The binder covers a surface of a DUF3253 domain-containing protein from Pseudomonadota made up of a helix, neighboring strands and loops, and the C-terminal tail. The binder is an antibody Fv, with each chain numbered sequentially. All structures and binding outcomes here are computational estimates, and none has been measured.

Target: MIDSDPIDRISAAIMDYLAIRPQAADSLEGIHHWWINWAGQEAPLEMTQLALESLAAKGQLQVRLLAGREIWSRAPAKQG

Starting design: VH: EVQLQQSGPVLVKPGASVKISCKASGYTFTSHAMHWVRQSNGKSLEWIGRIFTLSGATSYKHNFKDKASLTVDKSSSTAYMELHSLTSEDSAVYYCARANFDYWGQGTTLTVSS VL: QAVVTQESALTTSPGETVTLTCRSSTGAVTEEQNPNWVQEKPDHLFTGLIAGTSYRLPGVPARFSGSLIGDKAALTITGAQTEDEAIYFCALGFNTVTVFGGGTKLTVL

Computed backbone of the complex, before any changes:
């Protein structure tokens, strides 16, 4: 049995959701509640924030301010 | 009231390293990333990097990747930038700015003697 | 490497409408570049004006607005005031990095 970092598992769930819905975008809370299947084992919201930050630092996600809310989505194709 | 208070001016010799602090107050520190920017010649702004304050994850402009190291201390709500291998070309005013660039620190003047 | 270009200087008069622009060397500016506008007043007083193309940050006067015009991000000051004399920077995001424009010196006479 391989122990997975909980952040790595949450990150994979987020990217799996985007693989099916590549145009999806939502807030931290929306992603936490609607993109991740917790199967009755919901992690604290901060664990989802850690995963989003890691993915964005790697260039896999972007975060933008839309209508006063931080919205996370798939990063665009590289430019410049 | 959101405030970003930076450490005071620094004068160093070439080759030195310095660590600049940016203490945040008036908001939840981990709710916003922190950017670092420098201004040379009193005009141009150069983005150095950003740190996500909950995780500590960083991104840097290519030319600053080996020059700057960004860290945070969540318990004191303080962001840090360490600058390495300083030359006179690094003399500038360095700013921290909260994500979305809404609030800025007062700036830290770095002078590297020639 | 992306270059972000702004007008170097613009002059306007109190009560006039002036628009500052922000162009990317990589192509059209869209919401994906997360355009931000920042004001610098004398003695290095920096404040944010606009984030995410058009979101006016709290406390920013209503005369400031942000938009996309053609292939550029734009900052419009509707009814400029003498205290709006400042340097205005745009910032555009390119994946994990941010690039500032050279700044526009706005003179209000």
């Amino acid at each position: 049995m391989i122990d997975s970092d909980p952040i790595d598992r949450i990150s994979a769930a987020i990217m799996d959701y985007l693989a099916i819905r590549p145009q999806a975008a939502d807030s931290l809370e929306g992603i936490h509640h609607w993109w991740i299947n917790w199967a009755g084992q919901e992690a604290p919201l901060e664990m989802t924030q850690l995963a989003l930050e890691s993915l964005a630092a790697k260039g896999q996600l972007q975060v933008r301010l839309l209508a006063g809310r931080e919205i996370w989505s798939r990063a665009p194709a590289k430019q410049g | 009231e959101v405030q970003l208070q930076q450490s005071g001016p620094v004068l160093v010799k070439p080759g030195a390293s310095v660590k600049i602090s940016c203490k945040a107050s008036g908001y939840t520190f981990t709710s916003h990333a922190m950017h670092w920017v420098r201004q040379s010649n009193g005009k141009s702004l150069e983005w150095i990097g950003r740190i996500f304050t909950l995780s500590g994850a960083t991104s840097y402009k290519h030319n600053f990747k080996d020059k700057a190291s960004l860290t945070v201390d969540k318990s004191s709500s303080t962001a840090y930038m360490e600058l390495h291998s300083l030359t006179s070309e690094d003399s500038a005013v360095y700013y921290c700015a909260r994500a979305n660039f809404d609030y800025w620190g007062q700036g830290t003047t770095l002078t590297v003697s020639s | 490497q992306a270059v972000v270009t702004q007008e170097s200087a613009l002059t306007t008069s109190p009560g006039e409408t002036v628009t500052l622009t922000c162009r990317s060397s990589t192509g059209a500016v869209t919401e994906e570049q997360n355009p931000n506008w920042v004001q610098e007043k004398p003695d290095h007083l920096f404040t944010g004006l606009i984030a995410g193309t058009s979101y006016r940050l709290p406390g920013v006067p209503a005369r400031f607005s942000g938009s996309l015009i053609g292939d550029k991000a734009a900052l419009t000051i509707t009814g400029a005031q003498t205290e709006d004399e400042a340097i205005y920077f745009c910032a555009l995001g390119f994946n994990t990095v941010t690039v500032f424009g050279g700044g526009t010196k706005l003179t209000v006479l």

Binder residues are marked HC (heavy chain) or LC (light chain); unmarked residues are the target's. Each variant is made from the template, the best design so far.

## Variant 1: HC 102

HC p.Asp102Gln removes a negative charge from a CDR-H3 position with no steady target contact. Predicted affinity shows no real departure from the template, which stays. Glutamine does not engage the target either, which probably explains the indifference.

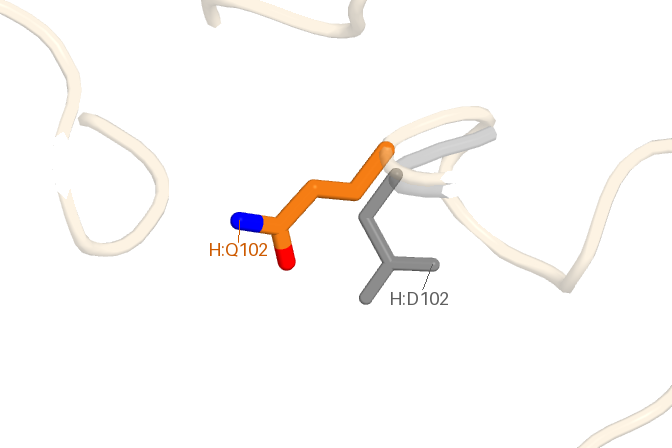
HC p.Asp102Gln, with the old side chain gray and the new one orange; target residues, blue in these close-ups, are too distant to appear. Here and below, any dashes link polar atoms that lie close in one sampled model; the text counts only contacts that most of the models share.

## Variant 2: HC 55

HC p.Ser55Gly removes a CDR-H2 side chain that lies against the helix residue Glu53; the serine hydrogen-bonds to it through both hydroxyl and backbone.

The computed verdict is strongly favorable, and this becomes the template. Glycine only grazes Leu50 and Glu53, so the contacts do not explain the gain. Its small size and backbone freedom may let the loop settle more comfortably on the helix.

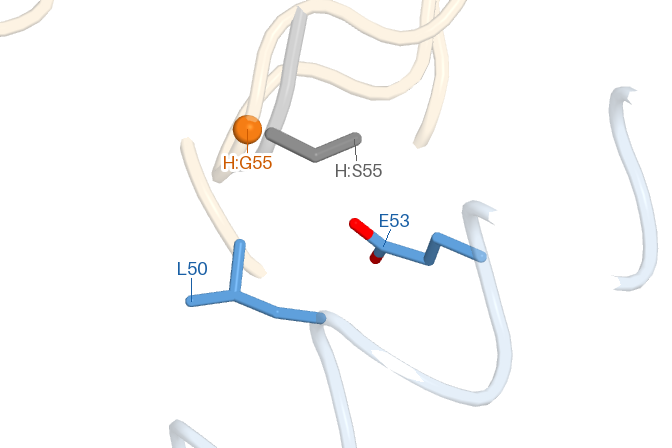
HC p.Ser55Gly beside Leu50 and Glu53.

## Variant 3: HC 52

HC p.Phe52Lys replaces the CDR-H2 ring that rests on Glu53, Ala56 and Trp72. It is predicted to reduce affinity sharply, and the template stands.

No reliable binding arrangement emerges. Lysine could in principle pair with Glu53, but a flexible, charged chain is probably a poor replacement for a flat ring covering alanine and tryptophan.

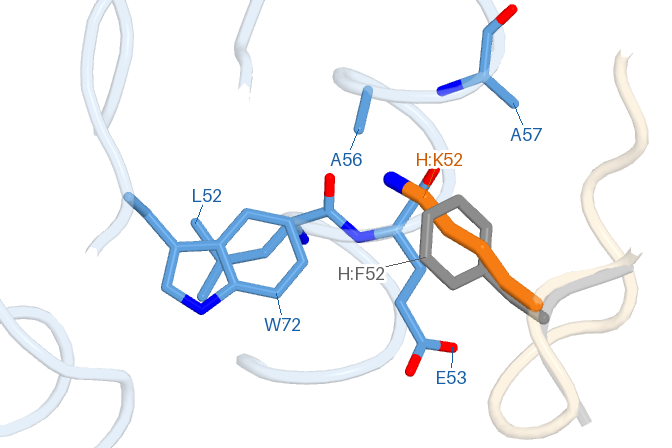
HC p.Phe52Lys, laid onto the template's pose, with Glu53, Ala56, Ala57 and Trp72.

## Variant 4: HC 54

HC p.Leu54Asn changes a CDR-H2 residue nestled against Glu46, Gln49 and Leu50 on the helix. Modelled binding is far weaker than the template's, so leucine stays.

The complex cannot be placed with confidence. Asparagine is similar in size but polar, suggesting that this spot needs nonpolar contact with Leu50 and the aliphatic stems of its neighbors.

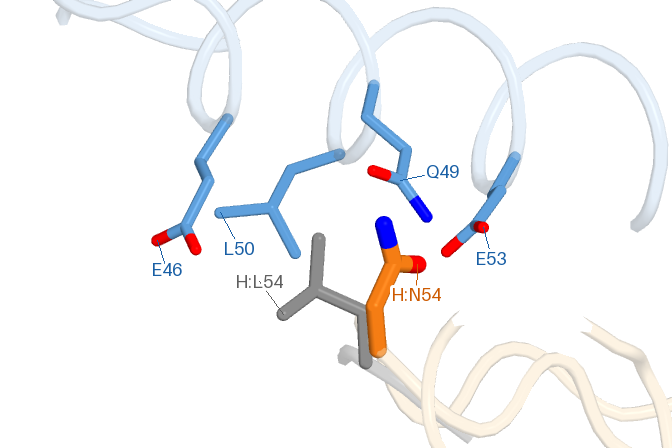
HC p.Leu54Asn, laid onto the template's pose, with Glu46, Gln49, Leu50 and Glu53.

## Variant 5: HC 100

HC p.Asn100Asp puts a charge on the CDR-H3 residue that leans on the strand residue Leu65. Predicted affinity declines, and the substitution is dropped.

Aspartate keeps the Leu65 contact, so charge is a likelier cause than shape. A carboxylate would be poorly solvated beside leucine and could be repelled by nearby Glu70.

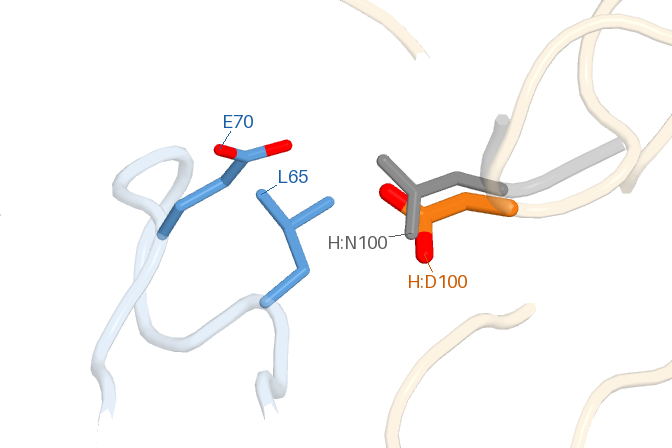
HC p.Asn100Asp with Leu65 and Glu70.

## Variant 6: LC 94

LC p.Phe94Tyr adds a hydroxyl to a CDR-L3 ring that has no consistent target contact. The computed verdict is neutral, leaving the template unchanged. Tyrosine just reaches Gln79 in the tail, apparently too lightly to matter.

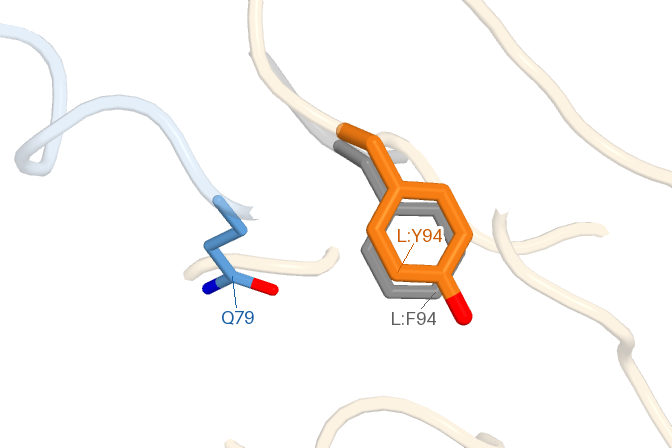
LC p.Phe94Tyr with Gln79.

## Variant 7: HC 58

HC p.Thr58Val swaps a hydroxyl for a methyl at a CDR-H2 position that brushes Ala57. It is predicted to preserve affinity and is not carried forward. Valine has much the same shape and the same faint contact, so polarity seems unimportant at this edge.

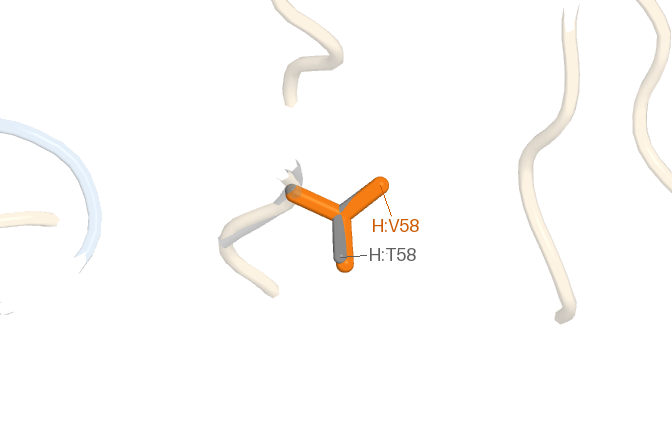
HC p.Thr58Val, with no target residue close enough to be drawn.

## Variant 8: HC 55, HC 59 and LC 26

This variant combines HC p.Gly55Tyr + HC p.Ser59Gly + LC p.Thr26Arg. In the template, HC Gly55 grazes Leu50 and Glu53, HC Ser59 brushes Ala57, and LC Thr26 in CDR-L1 has no steady partner.

Expected binding is much weaker, and all three are discarded. The model finds no dependable pose. A bulky tyrosine crowding the helix would fit the earlier preference for glycine over serine, but the other substitutions may share the blame.

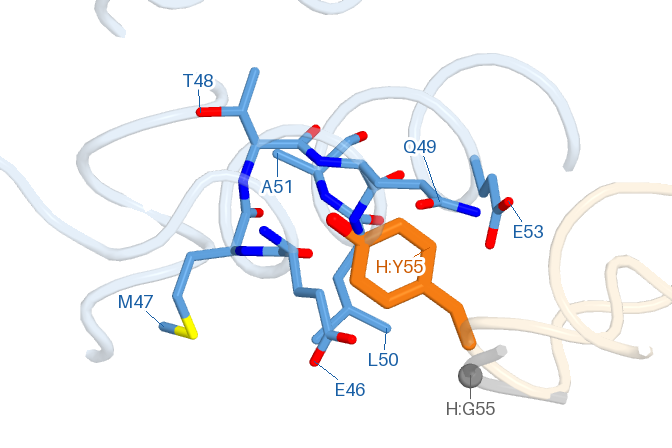
HC p.Gly55Tyr, laid onto the template's pose, against the helix around Gln49, Leu50 and Glu53.

## Variant 9: LC 57

LC p.Leu57Arg alters a CDR-L2 residue in marginal contact with Leu65. Predicted affinity is essentially level, and the template is retained. Arginine finds no lasting partner, suggesting that the leucine's contact contributes little.

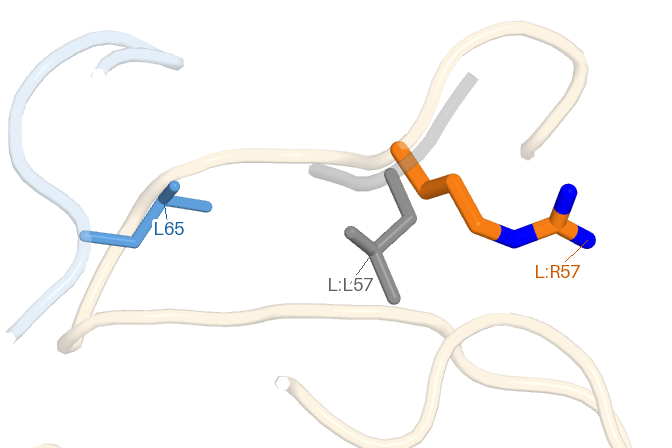
LC p.Leu57Arg with Leu65.

## Variant 10: HC 57, HC 59 and LC 95

Here the substitutions are HC p.Ala57Gly + HC p.Ser59Asp + LC p.Asn95Thr. HC Ala57 in CDR-H2 lightly touches the target's Glu53 and Ala57, HC Ser59 also brushes that alanine, and LC Asn95 in CDR-L3 rests on Gly59.

The computed verdict is strongly unfavorable, and none is kept. With no trustworthy pose, the cause is unresolved. Glycine might loosen CDR-H2, aspartate adds charge near an acidic helix, and branched threonine might fit poorly at Gly59.

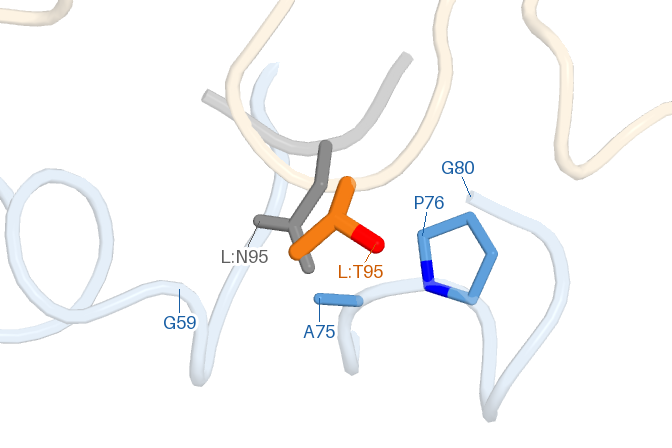
LC p.Asn95Thr with Gly59, Ala75, Pro76 and Gly80.

## Variant 11: HC 31, LC 52 and LC 95

HC p.Ser31Tyr + LC p.Gly52Glu + LC p.Asn95Gln enlarges three residues. HC Ser31 in CDR-H1 skims Glu70, LC Gly52 in CDR-L2 skims Leu65, and LC Asn95 sits against Gly59. The set is predicted to reduce affinity, so the template holds.

HC Tyr31 still only skims Glu70. LC Glu52 lies against Arg64 and Leu65, forming a salt bridge with the former and a hydrogen bond to the latter's backbone. LC Gln95 leaves Gly59, hydrogen-bonds to the Pro76 backbone and meets Lys78. These additions do not account for the loss. Desolvation or strain may outweigh them, but no single substitution can be blamed.

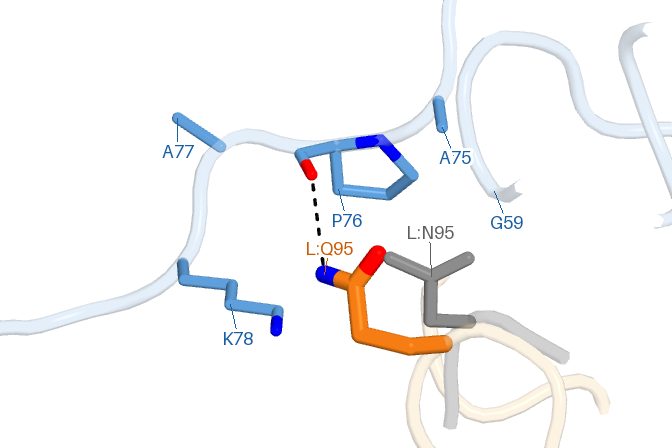
LC p.Asn95Gln with Gly59, Pro76 and Lys78.

## Variant 12: HC 57

HC p.Ala57Leu enlarges the CDR-H2 alanine that lightly touches the target's Glu53 and Ala57. Modelled binding falls far below the template's, and alanine stays.

No convincing complex forms. The loop probably runs too close to the helix to admit leucine: a light contact need not mean spare room.

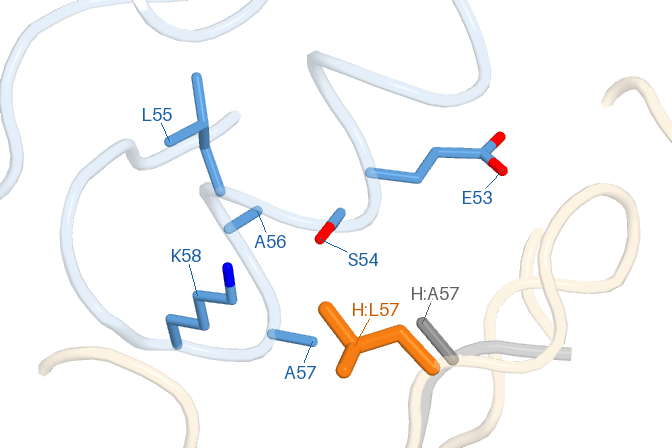
HC p.Ala57Leu, laid onto the template's pose, beside the helix from Glu53 to Lys58.

## Variant 13: HC 100, LC 57 and LC 94

This variant carries HC p.Asn100His + LC p.Leu57Ala + LC p.Phe94Tyr. HC Asn100 leans on Leu65, LC Leu57 just reaches it, and LC Phe94 has no steady contact. Predicted affinity improves, and all three enter the template.

Histidine keeps the Leu65 contact and gains a hydrogen bond to Glu70, while neither LC residue engages the target. A donor suiting Glu70 would also fit the predicted decline with aspartate. Histidine is thus a plausible source of the gain, though it is never tested alone.

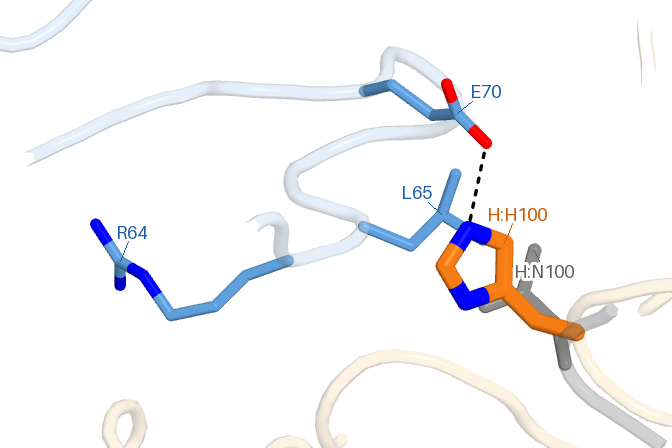
HC p.Asn100His with Arg64, Leu65 and Glu70.

## Variant 14: LC 93

LC p.Gly93Asp adds an acidic side chain at a CDR-L3 position without steady target contact. The computed verdict is favorable, making this the template.

Aspartate makes no steady contact either, so any explanation is indirect. It may restrain the loop or respond at a distance to basic residues such as Arg64 and Lys78.

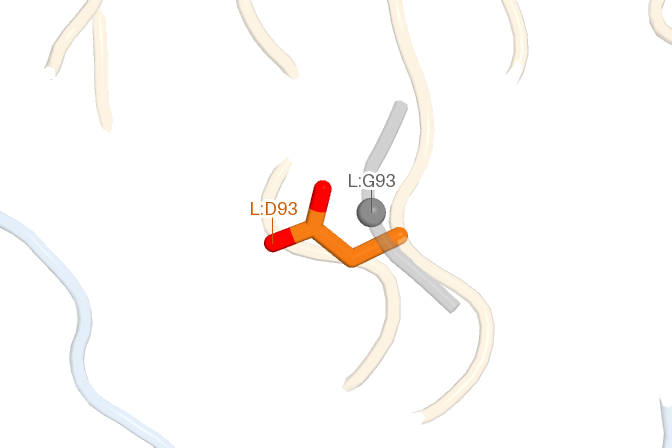
LC p.Gly93Asp, with no target residue close enough to be drawn.

## Variant 15: LC 95

LC p.Asn95Gly removes a side chain that, in this template, lies against Gly59 and Lys78 and hydrogen-bonds to the backbones of Gly59 and Pro76. It is predicted to leave affinity about the same, and asparagine is retained.

Glycine merely brushes Gln79. The lost hydrogen bonds may be worth little because water can replace them near the tail.

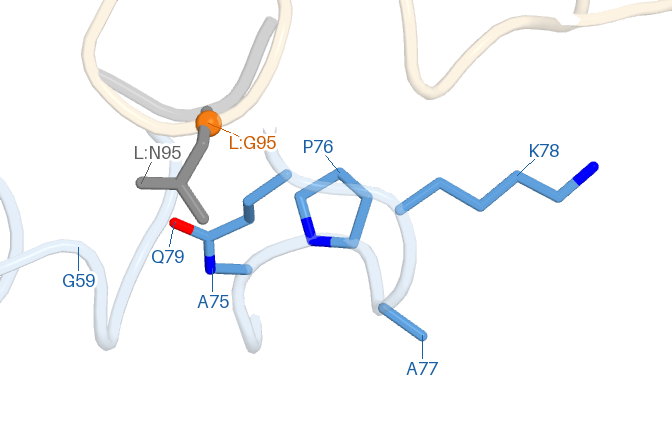
LC p.Asn95Gly with Gly59, Pro76, Lys78 and Gln79.

## What the target wants

The best design is variant 14, which carries HC p.Ser55Gly + HC p.Asn100His + LC p.Leu57Ala + LC p.Gly93Asp + LC p.Phe94Tyr. It has a confidently modelled interface and is predicted to bind far better than the starting design.

Final design: VH: EVQLQQSGPVLVKPGASVKISCKASGYTFTSHAMHWVRQSNGKSLEWIGRIFTLGGATSYKHNFKDKASLTVDKSSSTAYMELHSLTSEDSAVYYCARAHFDYWGQGTTLTVSS VL: QAVVTQESALTTSPGETVTLTCRSSTGAVTEEQNPNWVQEKPDHLFTGLIAGTSYRAPGVPARFSGSLIGDKAALTITGAQTEDEAIYFCALDYNTVTVFGGGTKLTVL

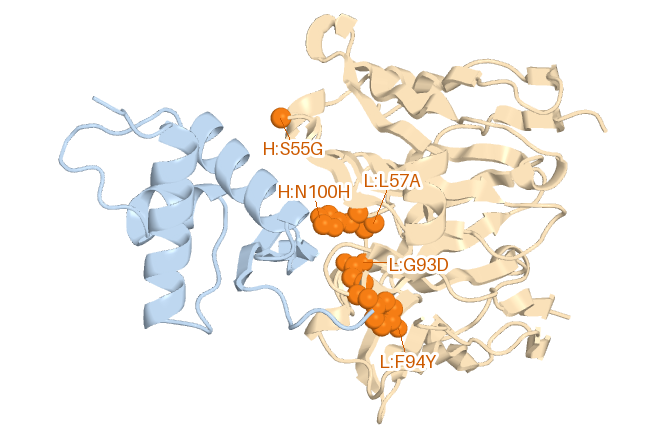
The final complex, with the target pale blue, the binder pale orange and side chains that differ from the start as orange spheres.

On the helix, the predictions favor a close, nonpolar CDR-H2 fit: aromatic HC Phe52 over Glu53, Ala56, Ala57 and Trp72, aliphatic HC Leu54 against Glu46, Gln49 and Leu50, and minimal residues at HC Gly55 and HC Ala57.

On the strands, they favor the design with HC His100, which meets Arg64 and Leu65 and hydrogen-bonds to Glu70. LC Ala51 and LC Tyr55 also cover Leu65, LC Asn34 meets Arg64, and elsewhere LC Glu32 meets Pro76 and the HC Thr30 backbone bonds to Gln49; these positions remain untested. Aspartate is favored at LC 93 without direct contact, while HC 58, HC 102, LC 57 and LC 94 tolerate the changes tried, and LC 95 tolerates glycine.

The predictions argue against lysine at HC 52, a polar residue at HC 54, bulk at HC 57 and probably HC 55, and negative charge at HC 100. They also caution against judging a design by its hydrogen bonds and salt bridges alone.